Minibinder design against the metal binding domain of Chitinophaga Ada

The binder covered a mostly helical surface on the metal binding domain of Ada from Chitinophaga, where aromatic and aliphatic side chains lay among basic ones. All structures and binding outcomes here were computed, and none was measured.

Target sequence: MWYHRDLHWLQLGRLIHQEKITLGGNQSLKIYGTLSCYSGKRMKNANRVFFADEAEAIRNGYRPCAHCRRAAYLNWKLIAGSK

Starting binder, 94 residues: SKSFEERSVEEQLSLLTAAFSDFKGAPASLSREYVRRIRSASEADARRLIREMSDEFNRRLRNLPLEIRLRFALALYTGDYAALAAARAAAQNQ

Backbone model:
Amino acid sequence: MWYHRDLHWLQLGRLIHQEKITLGGNQSLKIYGTLSCYSGKRMKNANRVFFADEAEAIRNGYRPCAHCRRAAYLNWKLIAGSK
Amino acid sequence: SKSFEERSVEEQLSLLTAAFSDFKGAPASLSREYVRRIRSASEADARRLIREMSDEFNRRLRNLPLEIRLRFALALYTGDYAALAAARAAAQNQ
């Protein structure tokens, strides 16, 4: 998991090009989603994180975004509700 | 493919100059000042000034969506001038 505030912007571009970063997330809300969904200007750099894949996001306690990861969110909600 | 840091000083400068071109958030005199300083410097000093120039450009993007800022970063990494032009156009529509 990478914190946006700790990444140089050219390093971030390199990691995305190399597919070492494929997902974004909100650290405060513990929600992950697509880079395009989690790259809006309203989210502060201090709250933005990045993941290599969905498995990493889940290992770090992030749930899928209900909008850009709707199918994954519905499955997560179903599993969480069965507890 | 090459990282931005693996490119020649002249290619790095060409890409950054293209990124600054017609960008409303950066005066043309700023780009010209960096070009003058970089071209009169040793290679080591030129590389340091190029890092400063890229960071200055990034600071002027701070009010844009991260998606737009990442398009610039990716275009600089890949050396893609058409992608730089597209990123500038997207930035101007903000």

The starting binder's third and fourth helices lay against target W9, L10, L12, R14, I16 and H17. The beginning of its fourth helix reached a second patch around target S39, K41 and R48. Each variant carried swaps in the binder and was compared with the working design, the best sequence up to that point.

Variant 1. Under P65Q and Y77F, predicted affinity for the target went down. Binder P65 had rested against target K41, and Y77 against target R14 and H17. The variant had no reliable pose, so its contacts could not be read. Loosening the loop before helix 4 or removing the tyrosine hydroxyl could each have been responsible.

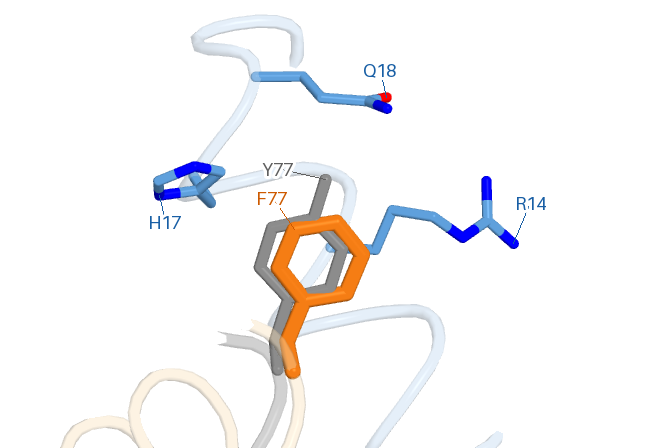
Y77F near target R14, H17 and Q18, with the old side chain gray, the new one orange and target residues blue. Here and below, any dashes link polar atoms that lie close in one sampled model; the text goes by what most predictions agree on, which may be fewer bonds.

Variant 2. Once N58I, E67K and Y77W were introduced, the modelled interaction weakened. In helix 3, N58 had touched target W9, while in helix 4 the backbone of E67 had hydrogen bonded to that of target S39. The new complex was too uncertain to separate the effects of a lost amide, a reversed charge and a larger ring.

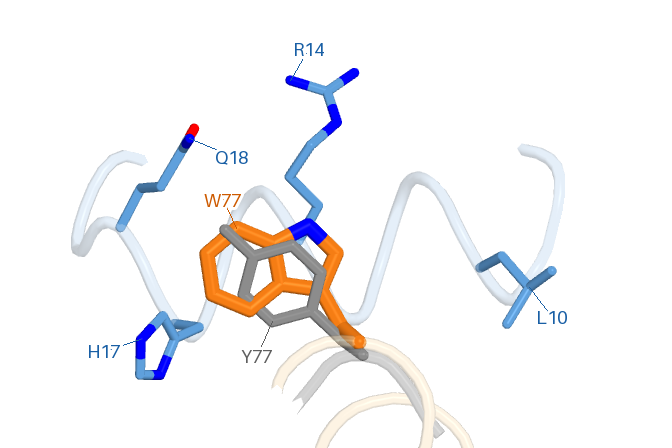
Y77W beside target L10, R14, H17 and Q18.

Variant 3. S54A and E67Q together appeared highly favorable to predicted binding, and both entered the working design. In helix 3, S54 had grazed target H8, W9 and L10, and alanine grazed only the last two. Q67 lay against target S36, and the backbone bonds from binder positions 66 and 67 to target S39 disappeared. Binder L61 gained contact with target W9, L70 reached target L35, and R51 hydrogen bonded to target H8. Alanine may have stabilized the helix and suited its nonpolar neighbors, though neither swap was tested alone.

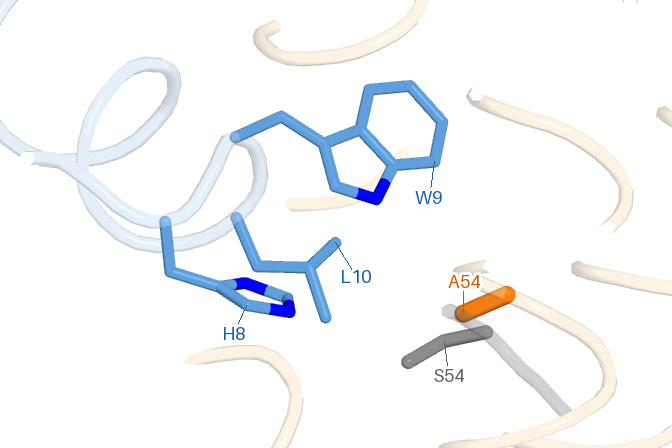
S54A next to target H8, W9 and L10.

Variant 4. With L61K, L66V and Q67M, predicted binding came out far weaker than for the working design. The original residues had touched target W9, R48 and S36, respectively, and the variant could not be placed with confidence. Putting a charge beside the tryptophan and shortening L66 were both plausible costs.

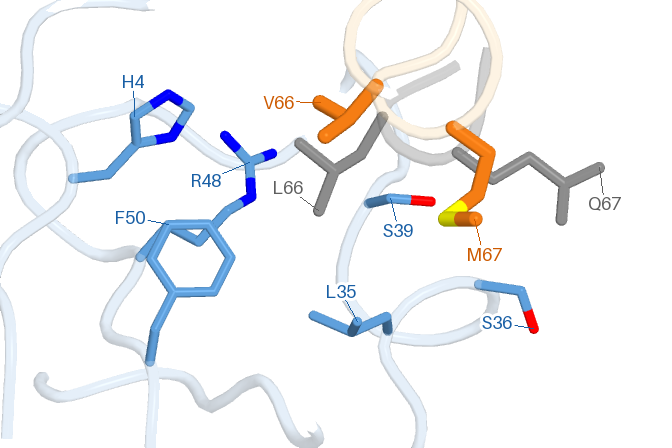
L66V and Q67M with target L35, S36, S39 and R48 among the surrounding residues.

Variant 5. D22E and Y77M gave a much worse predicted binder. Loop position 22 had no stable target contact with either acid. Y77 had spanned target G13, R14 and H17, whereas methionine missed G13. Binder L61 also left target W9, and Q67 left target S36. A flexible chain probably replaced the broad ring poorly.

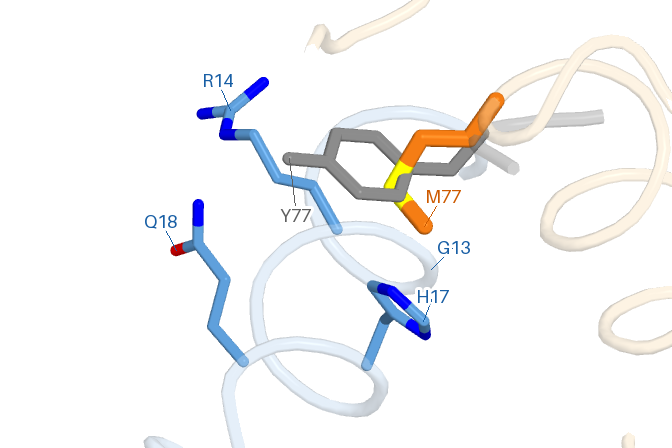
Y77M beside target G13, R14, H17 and Q18.

Variant 6. Under S3P, F4Y and L76V, predicted affinity went up, and all three swaps were carried forward. Position 3 stayed clear of the target, while Y4 in the N-terminal loop kept the contact with target L10. In helix 4, the smaller V76 still touched target W9 and L10. The backbone of binder A54 gained a hydrogen bond to target W9, although R51 and L61 lost their contacts. Valine may have let the tryptophan settle differently, but the gain belonged to the set.

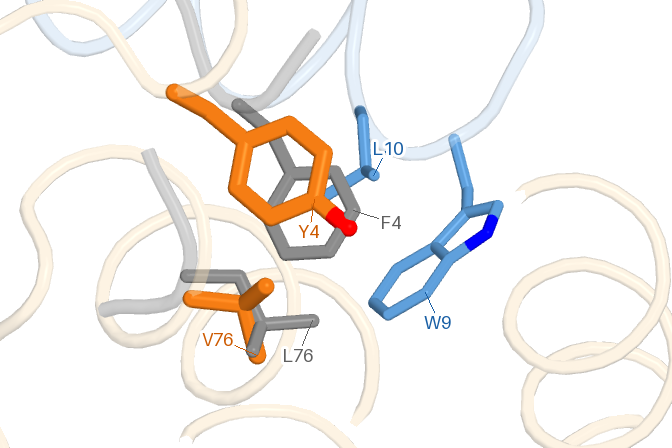
L76V and F4Y around target W9 and L10.

Variant 7. Once Q67E and Q92R were introduced, the modelled interaction strengthened, and both joined the working design. The restored glutamate touched target S36 as glutamine had, and position 92 in helix 5 had no lasting contact before or after. The contacts did not explain the gain, though a negative charge might have suited the basic target surface nearby.

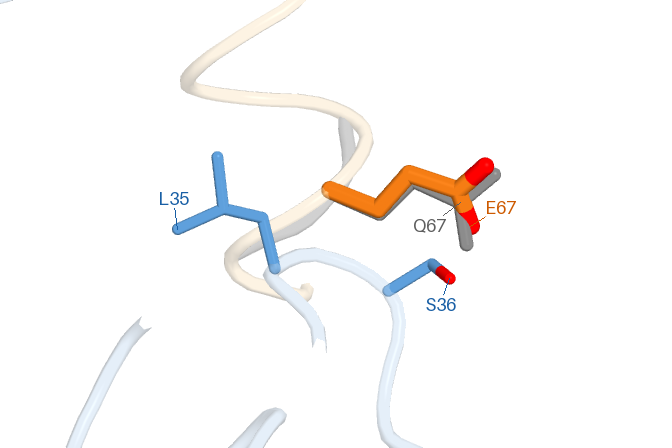
Q67E near target L35 and S36.

Variant 8. Y77W and Q94D, placed in the working design, seemed strongly unfavorable to predicted binding. Tryptophan kept only target R14 of tyrosine's three partners, and the terminal D94 lost glutamine's faint contact with target R42. Binder E67, L70 and V76 each lost a contact as well, suggesting that the bulkier ring had disturbed the seating of helix 4.

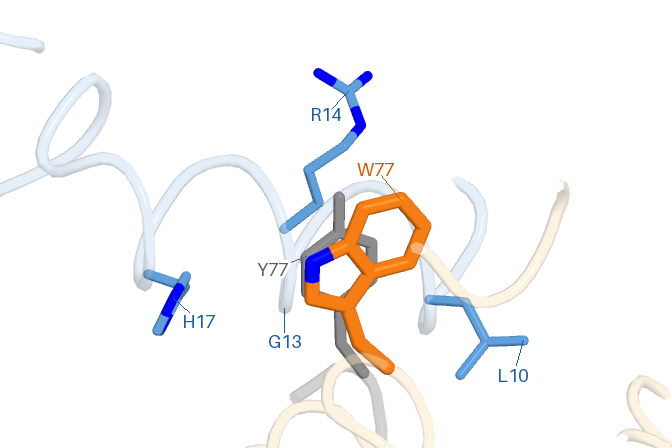
Y77W with target L10, G13, R14 and H17.

Variant 9. With N58F, R69L and Y77M, predicted binding came out far weaker. F58 stayed against target W9, but binder A54 and F57 lost their contacts with it. In helix 4, leucine removed R69's like-charge approach to target R48, along with its hydrogen bond to target N45. M77 kept all of tyrosine's partners and added target L10, and binder E5 formed a salt bridge with target R14. Reaching the same residues was evidently not enough.

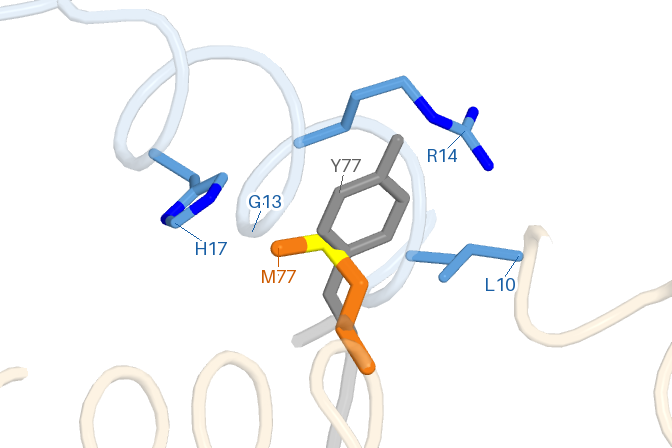
Y77M facing target L10, G13, R14 and H17.

Variant 10. Y4F and Y77M made a much worse predicted binder. F4 still touched target L10, while M77 lay against target L10 and R14 and lost G13 and H17. Binder L70 left target L35, and V76 left target W9. The E5 salt bridge to target R14 reappeared without rescuing the variant. Methionine was the likelier cause, since it had now accompanied three large losses.

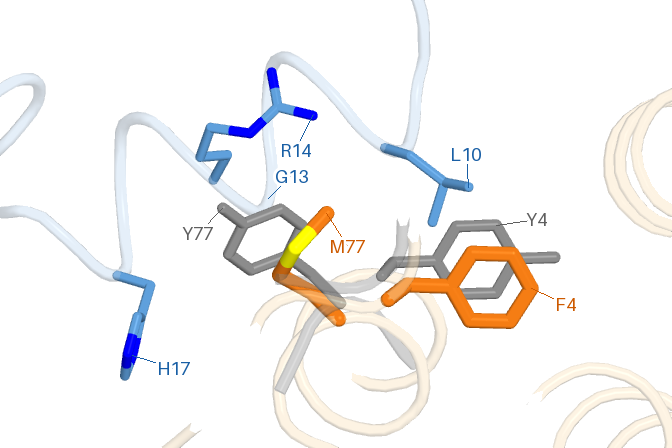
Y77M and Y4F near target L10, G13, R14 and H17.

Variant 11. Under A73T and L74K, both in helix 4, predicted affinity dropped sharply. T73 kept alanine's contact with target W9 and added G13, while K74 touched target H17 as leucine had. The contacts alone offered no explanation. A hydroxyl and a charge may have been costly to bury on this largely nonpolar face.

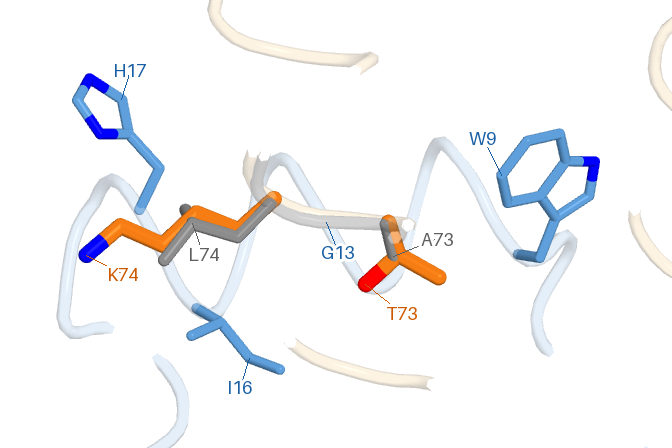
A73T and L74K opposite target W9, G13, I16 and H17.

Variant 12. Once N58F and Y77M were introduced, the modelled interaction weakened greatly. No dependable pose remained to show what replaced N58 against target W9, or Y77 against target G13, R14 and H17. This pair had appeared in variant 9, so that loss had not required R69L.

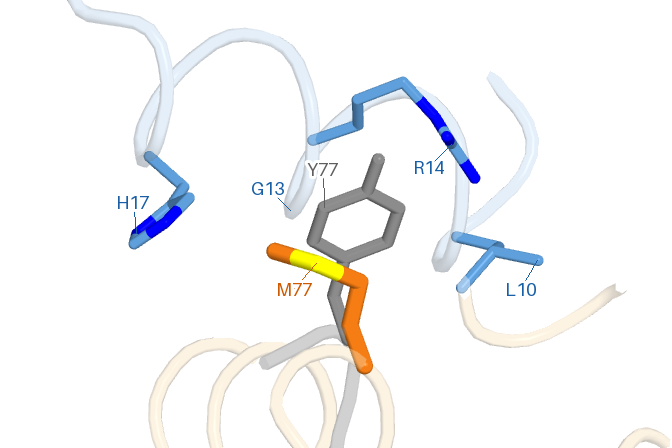
Y77M shown with target L10, G13, R14 and H17.

Variant 13. S42G, L70I and A73I together seemed inconsequential for predicted binding, and the working design stayed as it was. Binder loop position 42 remained away from the target. I70 kept target I16 and L35 but lost L12, and I73 touched target W9 as alanine had. Position 73 therefore had room for a larger nonpolar group here, which argued against size alone as threonine's problem in variant 11.

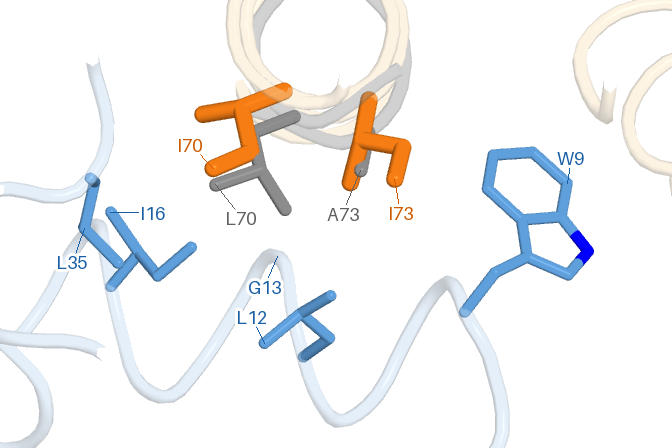
L70I and A73I among target W9, L12, G13, I16 and L35.

Variant 14. With S42G and L70I, predicted binding came out weaker than for the working design. Binder G42 again made no steady contact. I70 held only target I16, losing L12 and L35, and binder E67 left target S36. Isoleucine, which branches closer to the backbone, apparently spanned this patch less well than leucine. Only A73I separated this variant from the previous one, so it seemed to have offset the loss there.

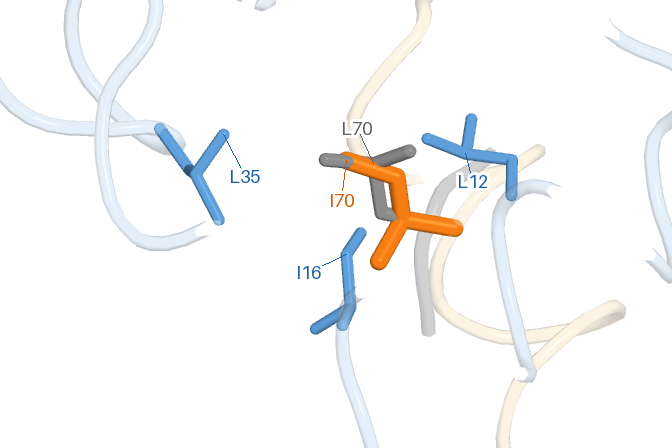
L70I beside target L12, I16 and L35.

Variant 15. Y4F and N58F brought essentially no change in predicted binding and were not kept. F4 touched target W9 as well as L10, and F58 stayed on W9. Binder D55 gained a hydrogen bond to that tryptophan, while A54, F57 and A73 lost their contacts with it. Since the two phenylalanines were tolerated together, Y77M became the likeliest cause of the losses in variants 10 and 12.

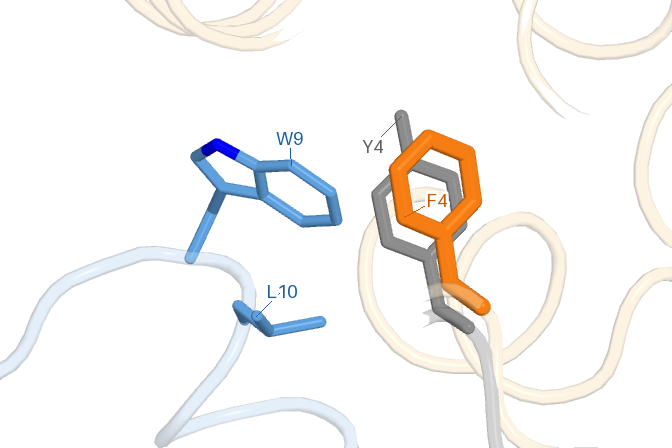
Y4F next to target W9 and L10.

Variant 16. Under A54L and N63K, predicted affinity fell steeply. L54 pressed against target W9 and L10, but alanine's backbone hydrogen bond to W9 was gone. In the loop before helix 4, N63 had made a backbone hydrogen bond with target R42, whereas lysine only brushed target K41. Crowding at the tryptophan and charge repulsion at the loop could both have contributed.

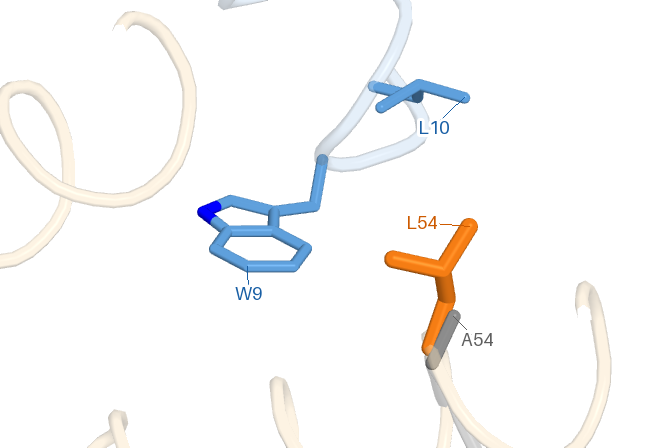
A54L beside target W9 and L10.

Variant 17. Once E67L and Y77S were introduced, the modelled interaction weakened greatly. L67 kept the contact with target S36 but carried no charge. S77 touched only target G13, apparently too short to reach R14 and H17. Binder R69 lost its hydrogen bond to target N45, and L70 left target L35, although E5 again paired with target R14.

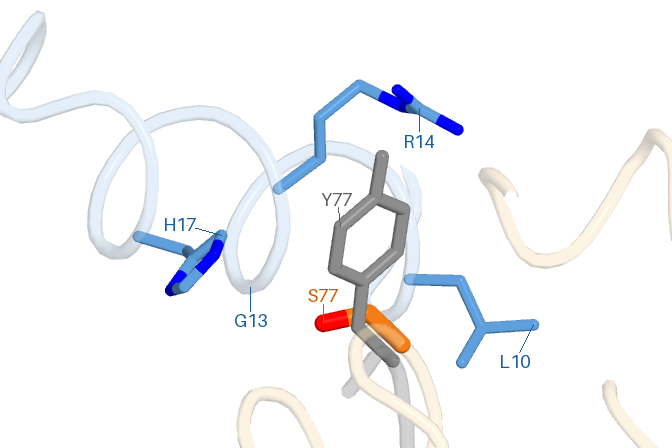
Y77S near target L10, G13, R14 and H17.

The best design overall was variant 7, which had a confidently modelled interface and was predicted to bind far better than the start. It carried S3P, F4Y, S54A, L76V and Q92R, with position 67 returned to glutamate.

Final binder: SKPYEERSVEEQLSLLTAAFSDFKGAPASLSREYVRRIRSASEADARRLIREMADEFNRRLRNLPLEIRLRFALAVYTGDYAALAAARAAARNQ

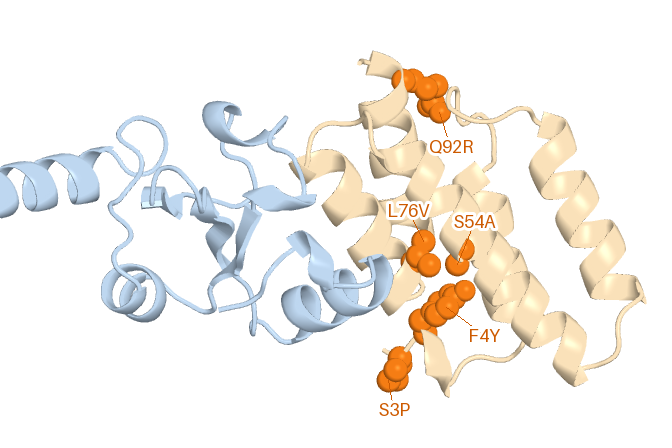
The whole final complex, with the target pale blue, the binder pale orange and side chains that differ from the start as orange spheres.

The predictions favored a binder that enclosed target W9 and L10 with mostly nonpolar side chains. Binder A54, F57, N58, L61, A73 and V76 surrounded the tryptophan, and an aromatic residue at position 4 covered L10. Alanine suited position 54, where its backbone could bond to W9, while position 73 tolerated isoleucine. Along helix 4, the models preferred leucine at 70 to span target L12, I16 and L35, and tyrosine at 77 to cover target G13, R14 and H17. Every variant that replaced this tyrosine fared worse, although each carried other swaps too.

At the basic patch, the favored design kept N63, P65 and L66 against target K41, R42 and R48, with E67 on target S36 and R69 bonded to target N45. Lysine at binder positions 61, 63, 67 or 74, threonine at 73 and leucine at 54 appeared only in variants with weaker predicted binding, so the predictions favored avoiding them, though none was tested alone. An added salt bridge to target R14 never rescued a variant that had given up Y77.